Biochemist: The target is NusG, a bacterial transcription termination and antitermination protein.

Its sequence: MALQWYIIHTYSGYENRVKETLEKRIKAFGLEDKITQILIPTEKVVEVKKGKKVESVKKFFPGYILIQMEMDDHLWHFVRNTPKVTGFVGGKKPKPLTDEEVEEILSQVKTSREKPKAEIKFAPNDKVKIIDGPFKNFIGTVEEVNADKGTVRVMVTIFGRSTPVELGFLKVEKV

The starting minibinder: SEWFKRMLRGLSEESLEELQRVLESLMMEAERRGPEDADRLEELRELMNEHYEHRFSEFFRERRRRQ

In silico complex, binder last:
Amino acid sequence: MALQWYIIHTYSGYENRVKETLEKRIKAFGLEDKITQILIPTEKVVEVKKGKKVESVKKFFPGYILIQMEMDDHLWHFVRNTPKVTGFVGGKKPKPLTDEEVEEILSQVKTSREKPKAEIKFAPNDKVKIIDGPFKNFIGTVEEVNADKGTVRVMVTIFGRSTPVELGFLKVEKV
Amino acid sequence: SEWFKRMLRGLSEESLEELQRVLESLMMEAERRGPEDADRLEELRELMNEHYEHRFSEFFRERRRRQ
């Protein structure tokens, strides 16, 4: 049987525990040749806490785990019977991921590790403080969030005028 | 089910995340109660699977839209 990628879901927050338990069970039952990879989809993000840039790892599919495995009824039950696994995506007839879907997920993981994106924590009308650049320490109000550019437009009072200033997410902090 | 799938299509990303937490909470409670809730647990597993399939398809649709 060919190895293909499948998705299981777990309760959120249990992804690492499930991976660890499943790896131990695979070894104990001698199934390393049949269940070969377990991937928790994560991405690196950057956020500002207390004026400092902090990198963190965020799960962009909370509750999802990708598994490269051969598929049959025995292996299906083996994986599903792992504690805190709630089932396969697709249920009793799980559909394997296409090569394109796998590549897109793996590309997302790789790109985020090389170029982490700022986590979006801003909404229109939020009060923010500028923490870098020529307007450092100014307080303003978010007018618009541009998730695609990773920027926020902030209305700041400069010289008695309300002035829009476009800033990267890492140059502002919510107050 | 078709009503649930239609509901999912109308929900924001924030609402989908909240629904996931609600479904997980209900599933954990059904598991704790054991055989009394076995049928309910299976129904919840079906809804959760539909929810995950929807979230997964939305991931790829959004990636294509950005191209």

Where is the site?

Structural biologist: Binder helices 2 and 3 cover the target's strands around H9 and Y64, neighbouring loops, and the helix carrying E101 and I105. All structures and binding effects here are computed estimates, not measurements.

Biochemist: In binder helix 3, N49 and E53 hydrogen-bond to the target's G90 backbone. Would N49F/E53D likely compromise the binder's hold?

Structural biologist: Yes, it likely would. No reliable pose emerges. Phenylalanine cannot make that bond and aspartate may fall short, so the starting design stays.

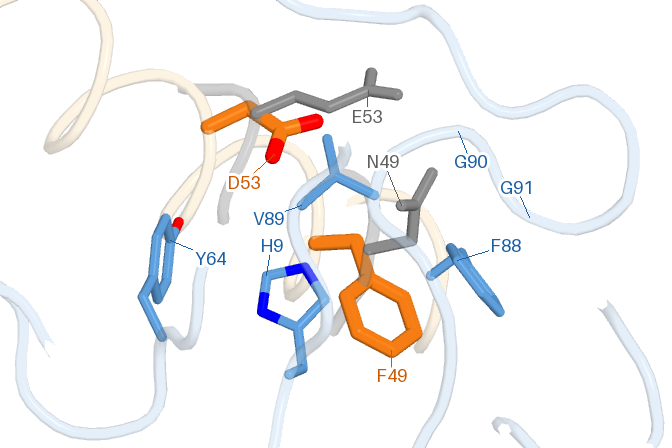
N49F/E53D near target V89, G90 and G91, with old side chains gray, new ones orange and target residues blue. The close-ups each come from a single predicted structure, whose polar contacts are dashed; some don't hold up in repeat predictions, and the text doesn't count them.

Biochemist: Binder E31 hydrogen-bonds to target Y11, and R63 rests against target E104. Does E31R/R63E hurt binding?

Structural biologist: Yes, badly, the predictions say. The mutant's placement is uncertain. Both charges reverse, and E63 might repel the target's E104.

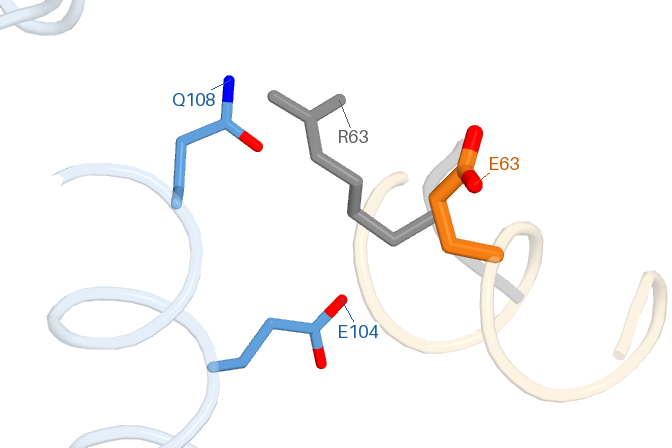
R63E overlaid on the earlier pose, with target E104 and Q108.

Biochemist: Binder R40 has no steady partner, while Y52 contacts target H9, T10, G63 and Y64. Does R40Y/Y52S make the binder stickier?

Structural biologist: Yes, far stickier in the prediction, making this the best design so far. The pose shifts: S52 hydrogen-bonds to target Y64 and touches V89, while Y40 reaches target F159 and R161. A smaller side chain at 52 may let the helix settle, but either change could be responsible.

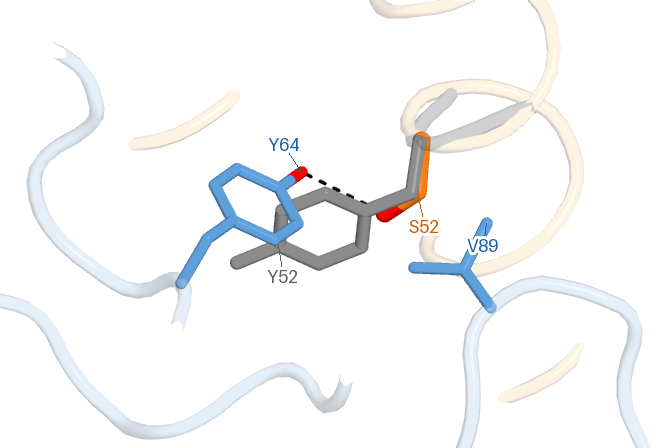
Y52S beside target Y64 and V89, with the old binder overlaid on the new pose.

Biochemist: Binder E24, in helix 2, hydrogen-bonds to target H9 and S12, and R64 forms a salt bridge with target E104. True or false: with E24Y/R64L, predicted binding falls below the best design so far.

Structural biologist: True, far below. No dependable pose remains. Tyrosine may be too bulky for that polar niche, and leucine cannot form the salt bridge.

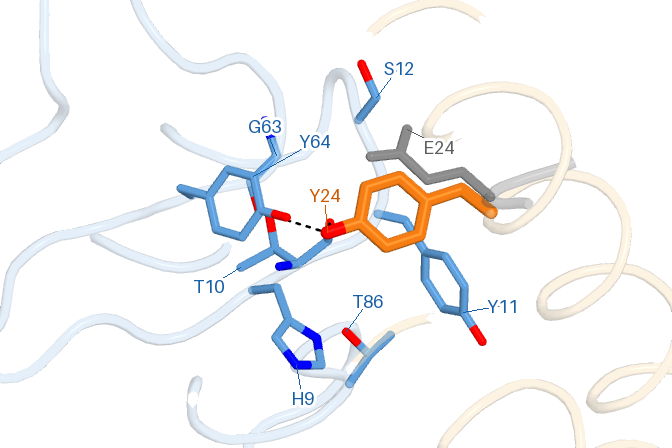
E24Y among target H9, Y11 and S12.

Biochemist: Binder V22 lies against target F135, I158 and V165, and E24 still bonds to target H9 and S12. Would V22W/E24S likely loosen the hold?

Structural biologist: Yes, probably. W22 keeps the same neighbours, but S24 retains only the bond to the target's S12 backbone, and other contacts with target F159 vanish. Serine may be too short, or tryptophan too large.

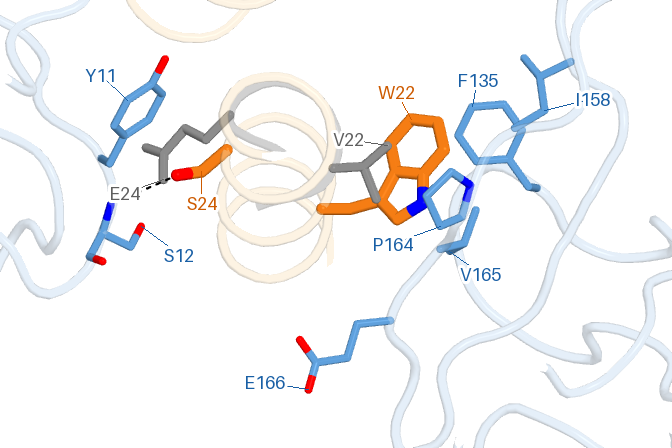
V22W/E24S with target Y11, S12, F135, I158 and V165.

Biochemist: Binder L26 touches target F159, R161 and T163, and E53 now leans on target G90. Does L26R/E53M hurt binding?

Structural biologist: No, it is predicted to help, and this becomes the best design so far. R26 has no lasting partner, while M53 stays against target G90. An uncharged chain may suit that spot, though the contacts hardly explain the gain.

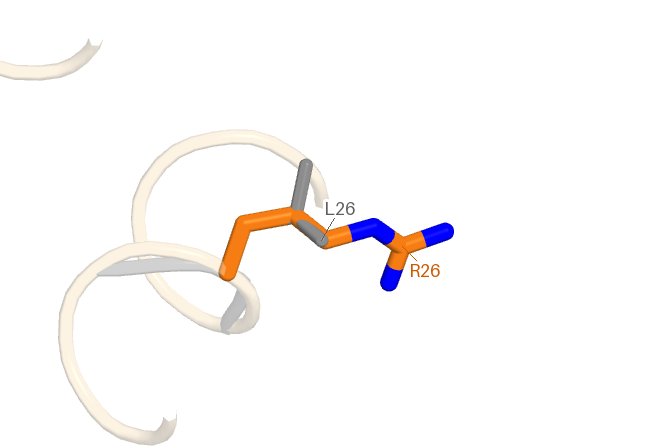
L26R, with the old binder overlaid on the new pose and no target residue close enough to draw.

Biochemist: Binder R26 is unpartnered, and H51 only grazes target Y64. Does R26L/H51Y make it stickier?

Structural biologist: No, it is expected to be about equally sticky, so we keep R26 and H51. L26 regains target F159, R161 and T163, and Y51 still just brushes target Y64. That hints that M53 supplied the previous gain, although H51Y clouds the comparison.

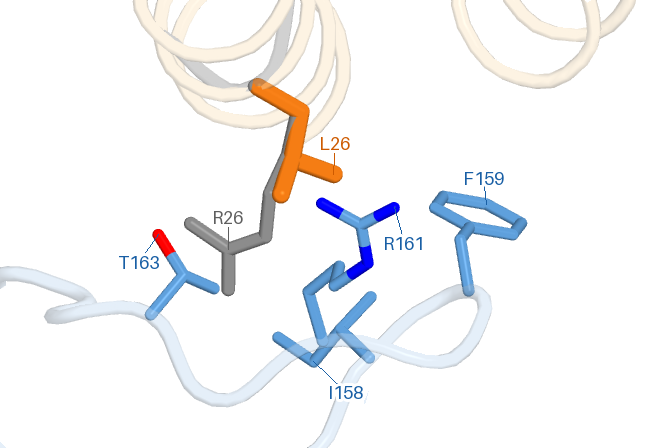
R26L near target F159, R161 and T163, with the old binder overlaid on the new pose.

Biochemist: Binder M48 rests on target H9, and F56 on target I7, F61 and Y64. True or false: M48I/F56V weakens predicted binding.

Structural biologist: True, greatly. The binder cannot be placed with confidence. Valine probably underfills that hydrophobic patch, and both replacements branch near the backbone, which helices tend to dislike.

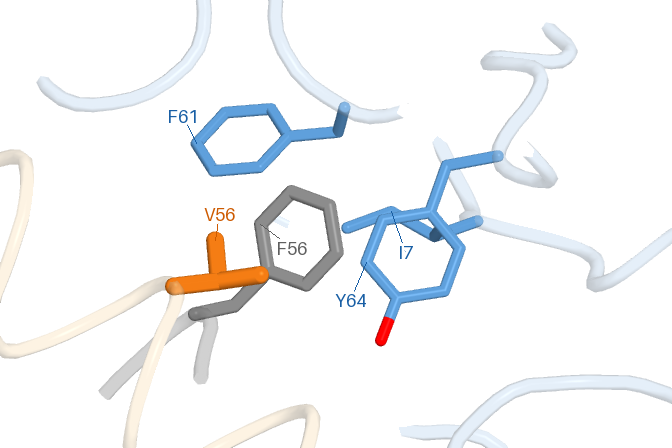
F56V facing target I7, F61 and Y64.

Biochemist: Binder R63 touches target E104 and hydrogen-bonds to Q108, while R66 pairs with target D148. Would R63Y/R66K likely compromise the hold?

Structural biologist: Yes, likely by a lot. Y63 keeps both partners, but K66 loses its salt bridge, and binder Q20 and M28 lose contacts with target S12 and Y14. Arginine's reach and charge may matter near these acidic residues.

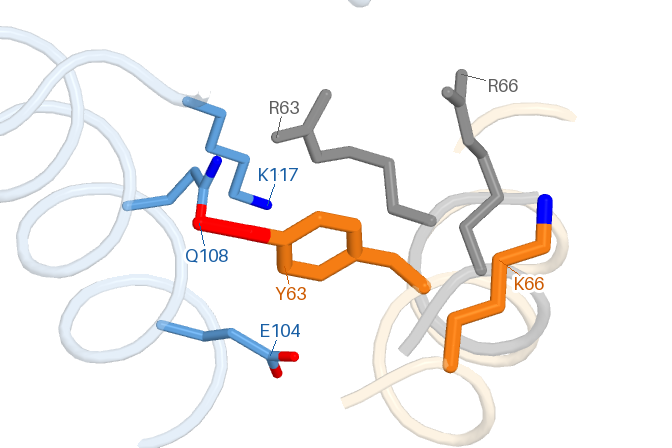
R63Y/R66K with target E104, Q108 and K117, the old binder overlaid on the new pose.

Biochemist: Binder N49 bonds to the target's G90 backbone, and F56 covers target I7, F61 and Y64. Does N49L/F56L hurt binding?

Structural biologist: Yes, severely, as modelled. L49 lies along target V89, G90 and G91 without the hydrogen bond, and L56 misses target Y64. Greasy contact may not replace either interaction.

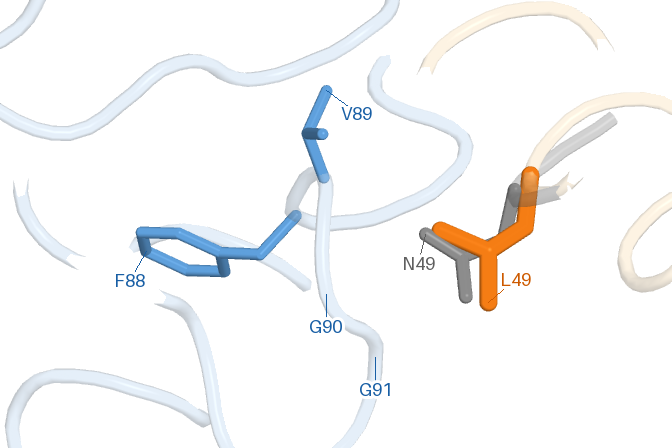
N49L beside target V89, G90 and G91.

Biochemist: Binder Q20 hydrogen-bonds to target S12 and the P62 backbone. Binder F60 nestles against target L97, E101, E104 and I105. Does Q20Y/F60Y make it stickier?

Structural biologist: No, far less sticky by prediction. Y20 keeps those bonds and adds target H9 and Y64. Y60 bonds to the target's E101 backbone but leaves L97, and binder M28 leaves target Y14. The added bulk may unseat the helices, but the contacts don't explain so large a drop.

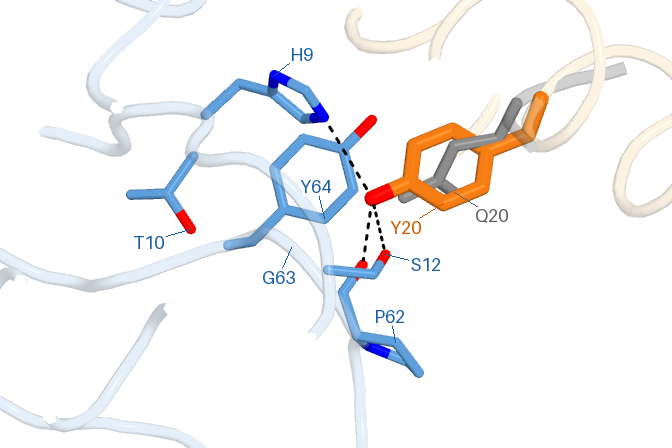
Q20Y among target H9, S12, P62 and Y64.

Biochemist: Binder Q20 bonds to target S12 and P62, and R55 lies on target F61. True or false: Q20I/R55M is predicted to bind less well.

Structural biologist: True, it is predicted to be weaker. M55 touches target F61 and Y64, but I20 finds no steady partner. Losing glutamine's hydrogen bonds is a plausible cause.

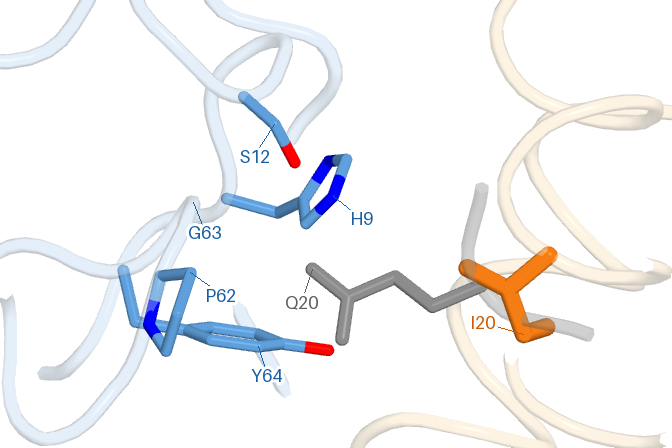
Q20I near target S12 and P62.

Biochemist: Binder S52 bonds to target Y64 and touches V89, with R55 against target F61. Would S52Y/R55K likely weaken the hold?

Structural biologist: Yes, probably sharply. Y52 reaches target H9 but gives up V89, and K55 leaves target F61, only skimming Y64. This fits a preference for a small residue at 52, though R55K may share the blame.

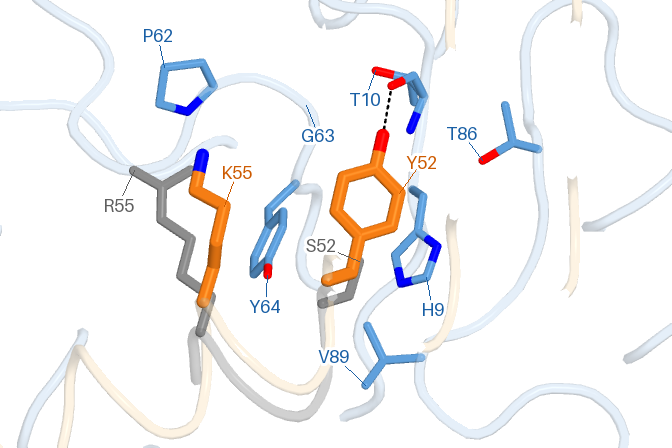
S52Y/R55K with target H9, Y64 and V89.

Biochemist: Consider binder Q20, bonded to target S12 and P62, with R66, paired with target D148. Does Q20P/R66Y hurt binding?

Structural biologist: Yes, the computed loss is large. Neither new residue holds a contact. The polar links are gone, and proline may also distort helix 2.

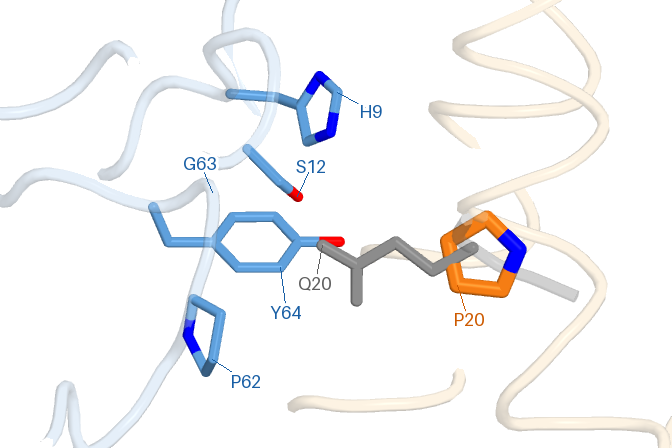
Q20P near target S12 and P62.

Biochemist: Binder F59 sits against the target's F60 and F61, while R64 now only brushes target E104. Does F59L/R64S make it stickier?

Structural biologist: No, it is predicted to be much less sticky. No trustworthy pose appears. Leucine may cover those rings poorly, and serine removes a positive charge near an acidic helix.

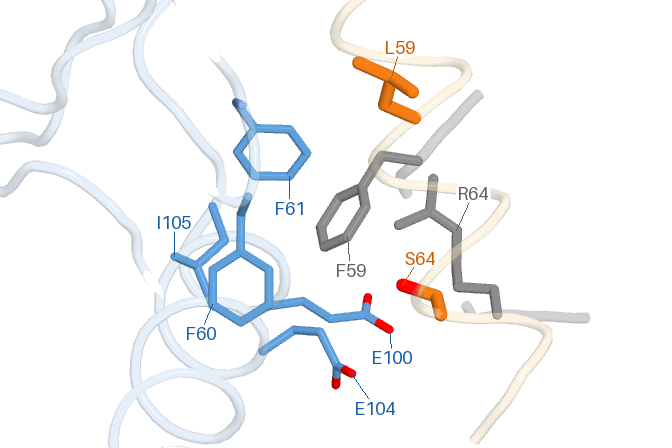
F59L/R64S with target F60, F61 and E104.

Biochemist: Binder M53 touches target G90, and F56 rests on target I7, F61 and Y64. True or false: M53L/F56Y lowers predicted binding.

Structural biologist: True, by a wide margin. The pose moves, L53 goes to target V89, and Y56 abandons its patch for target K95, L97 and E101, hydrogen-bonding to the last. Its hydroxyl may be unwelcome in the hydrophobic site.

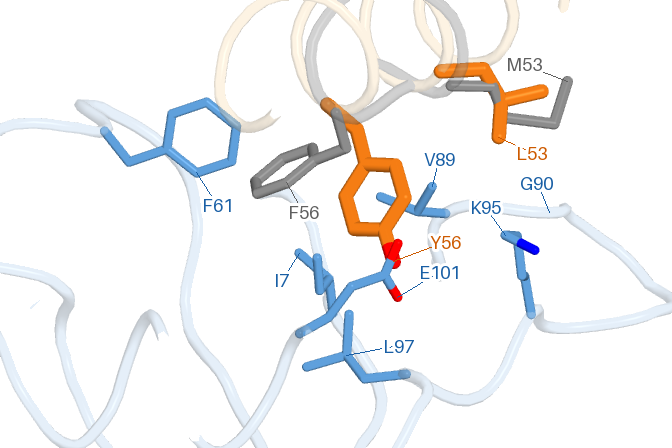
M53L/F56Y with target I7, F61, V89, G90, L97 and E101.

Biochemist: Which design comes out best overall?

Structural biologist: The one carrying L26R/R40Y/Y52S/E53M, predicted to bind far better than the start, with a confidently modelled interface.

Its sequence: SEWFKRMLRGLSEESLEELQRVLESRMMEAERRGPEDADYLEELRELMNEHSMHRFSEFFRERRRRQ

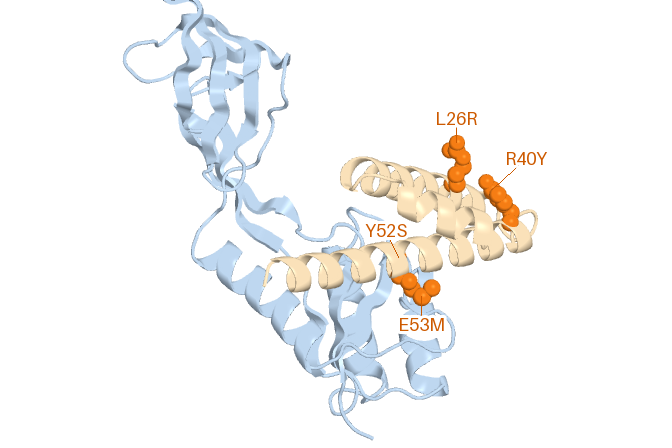
The final complex, target pale blue and binder pale orange, with side chains that differ from the start as orange spheres.

Biochemist: So what does this target want from a binder?

Structural biologist: Changes came in pairs, so individual preferences are inferences. The predictions favor phenylalanines at binder 56, 59 and 60, covering the hydrophobic surface around target I7, F61, Y64 and I105. They also favor small, polar S52 beside target Y64, and M53 against target G90.

Around that core, they favor hydrogen bonds from binder Q20 and E24 to the target's S12 region, E31 to target Y11, and N49 to the target's G90 backbone. Arginines at binder 63 and 66 suit target E104 and D148. Binder M27 and M28 cover target Y11 but are never varied, while R26 and Y40 make no steady contact in the final model.

The predictions argue against shrinking the core phenylalanines or adding hydroxyls to them, putting tyrosine at 52, replacing the polar anchors with greasy or shorter side chains, and placing proline within helix 2.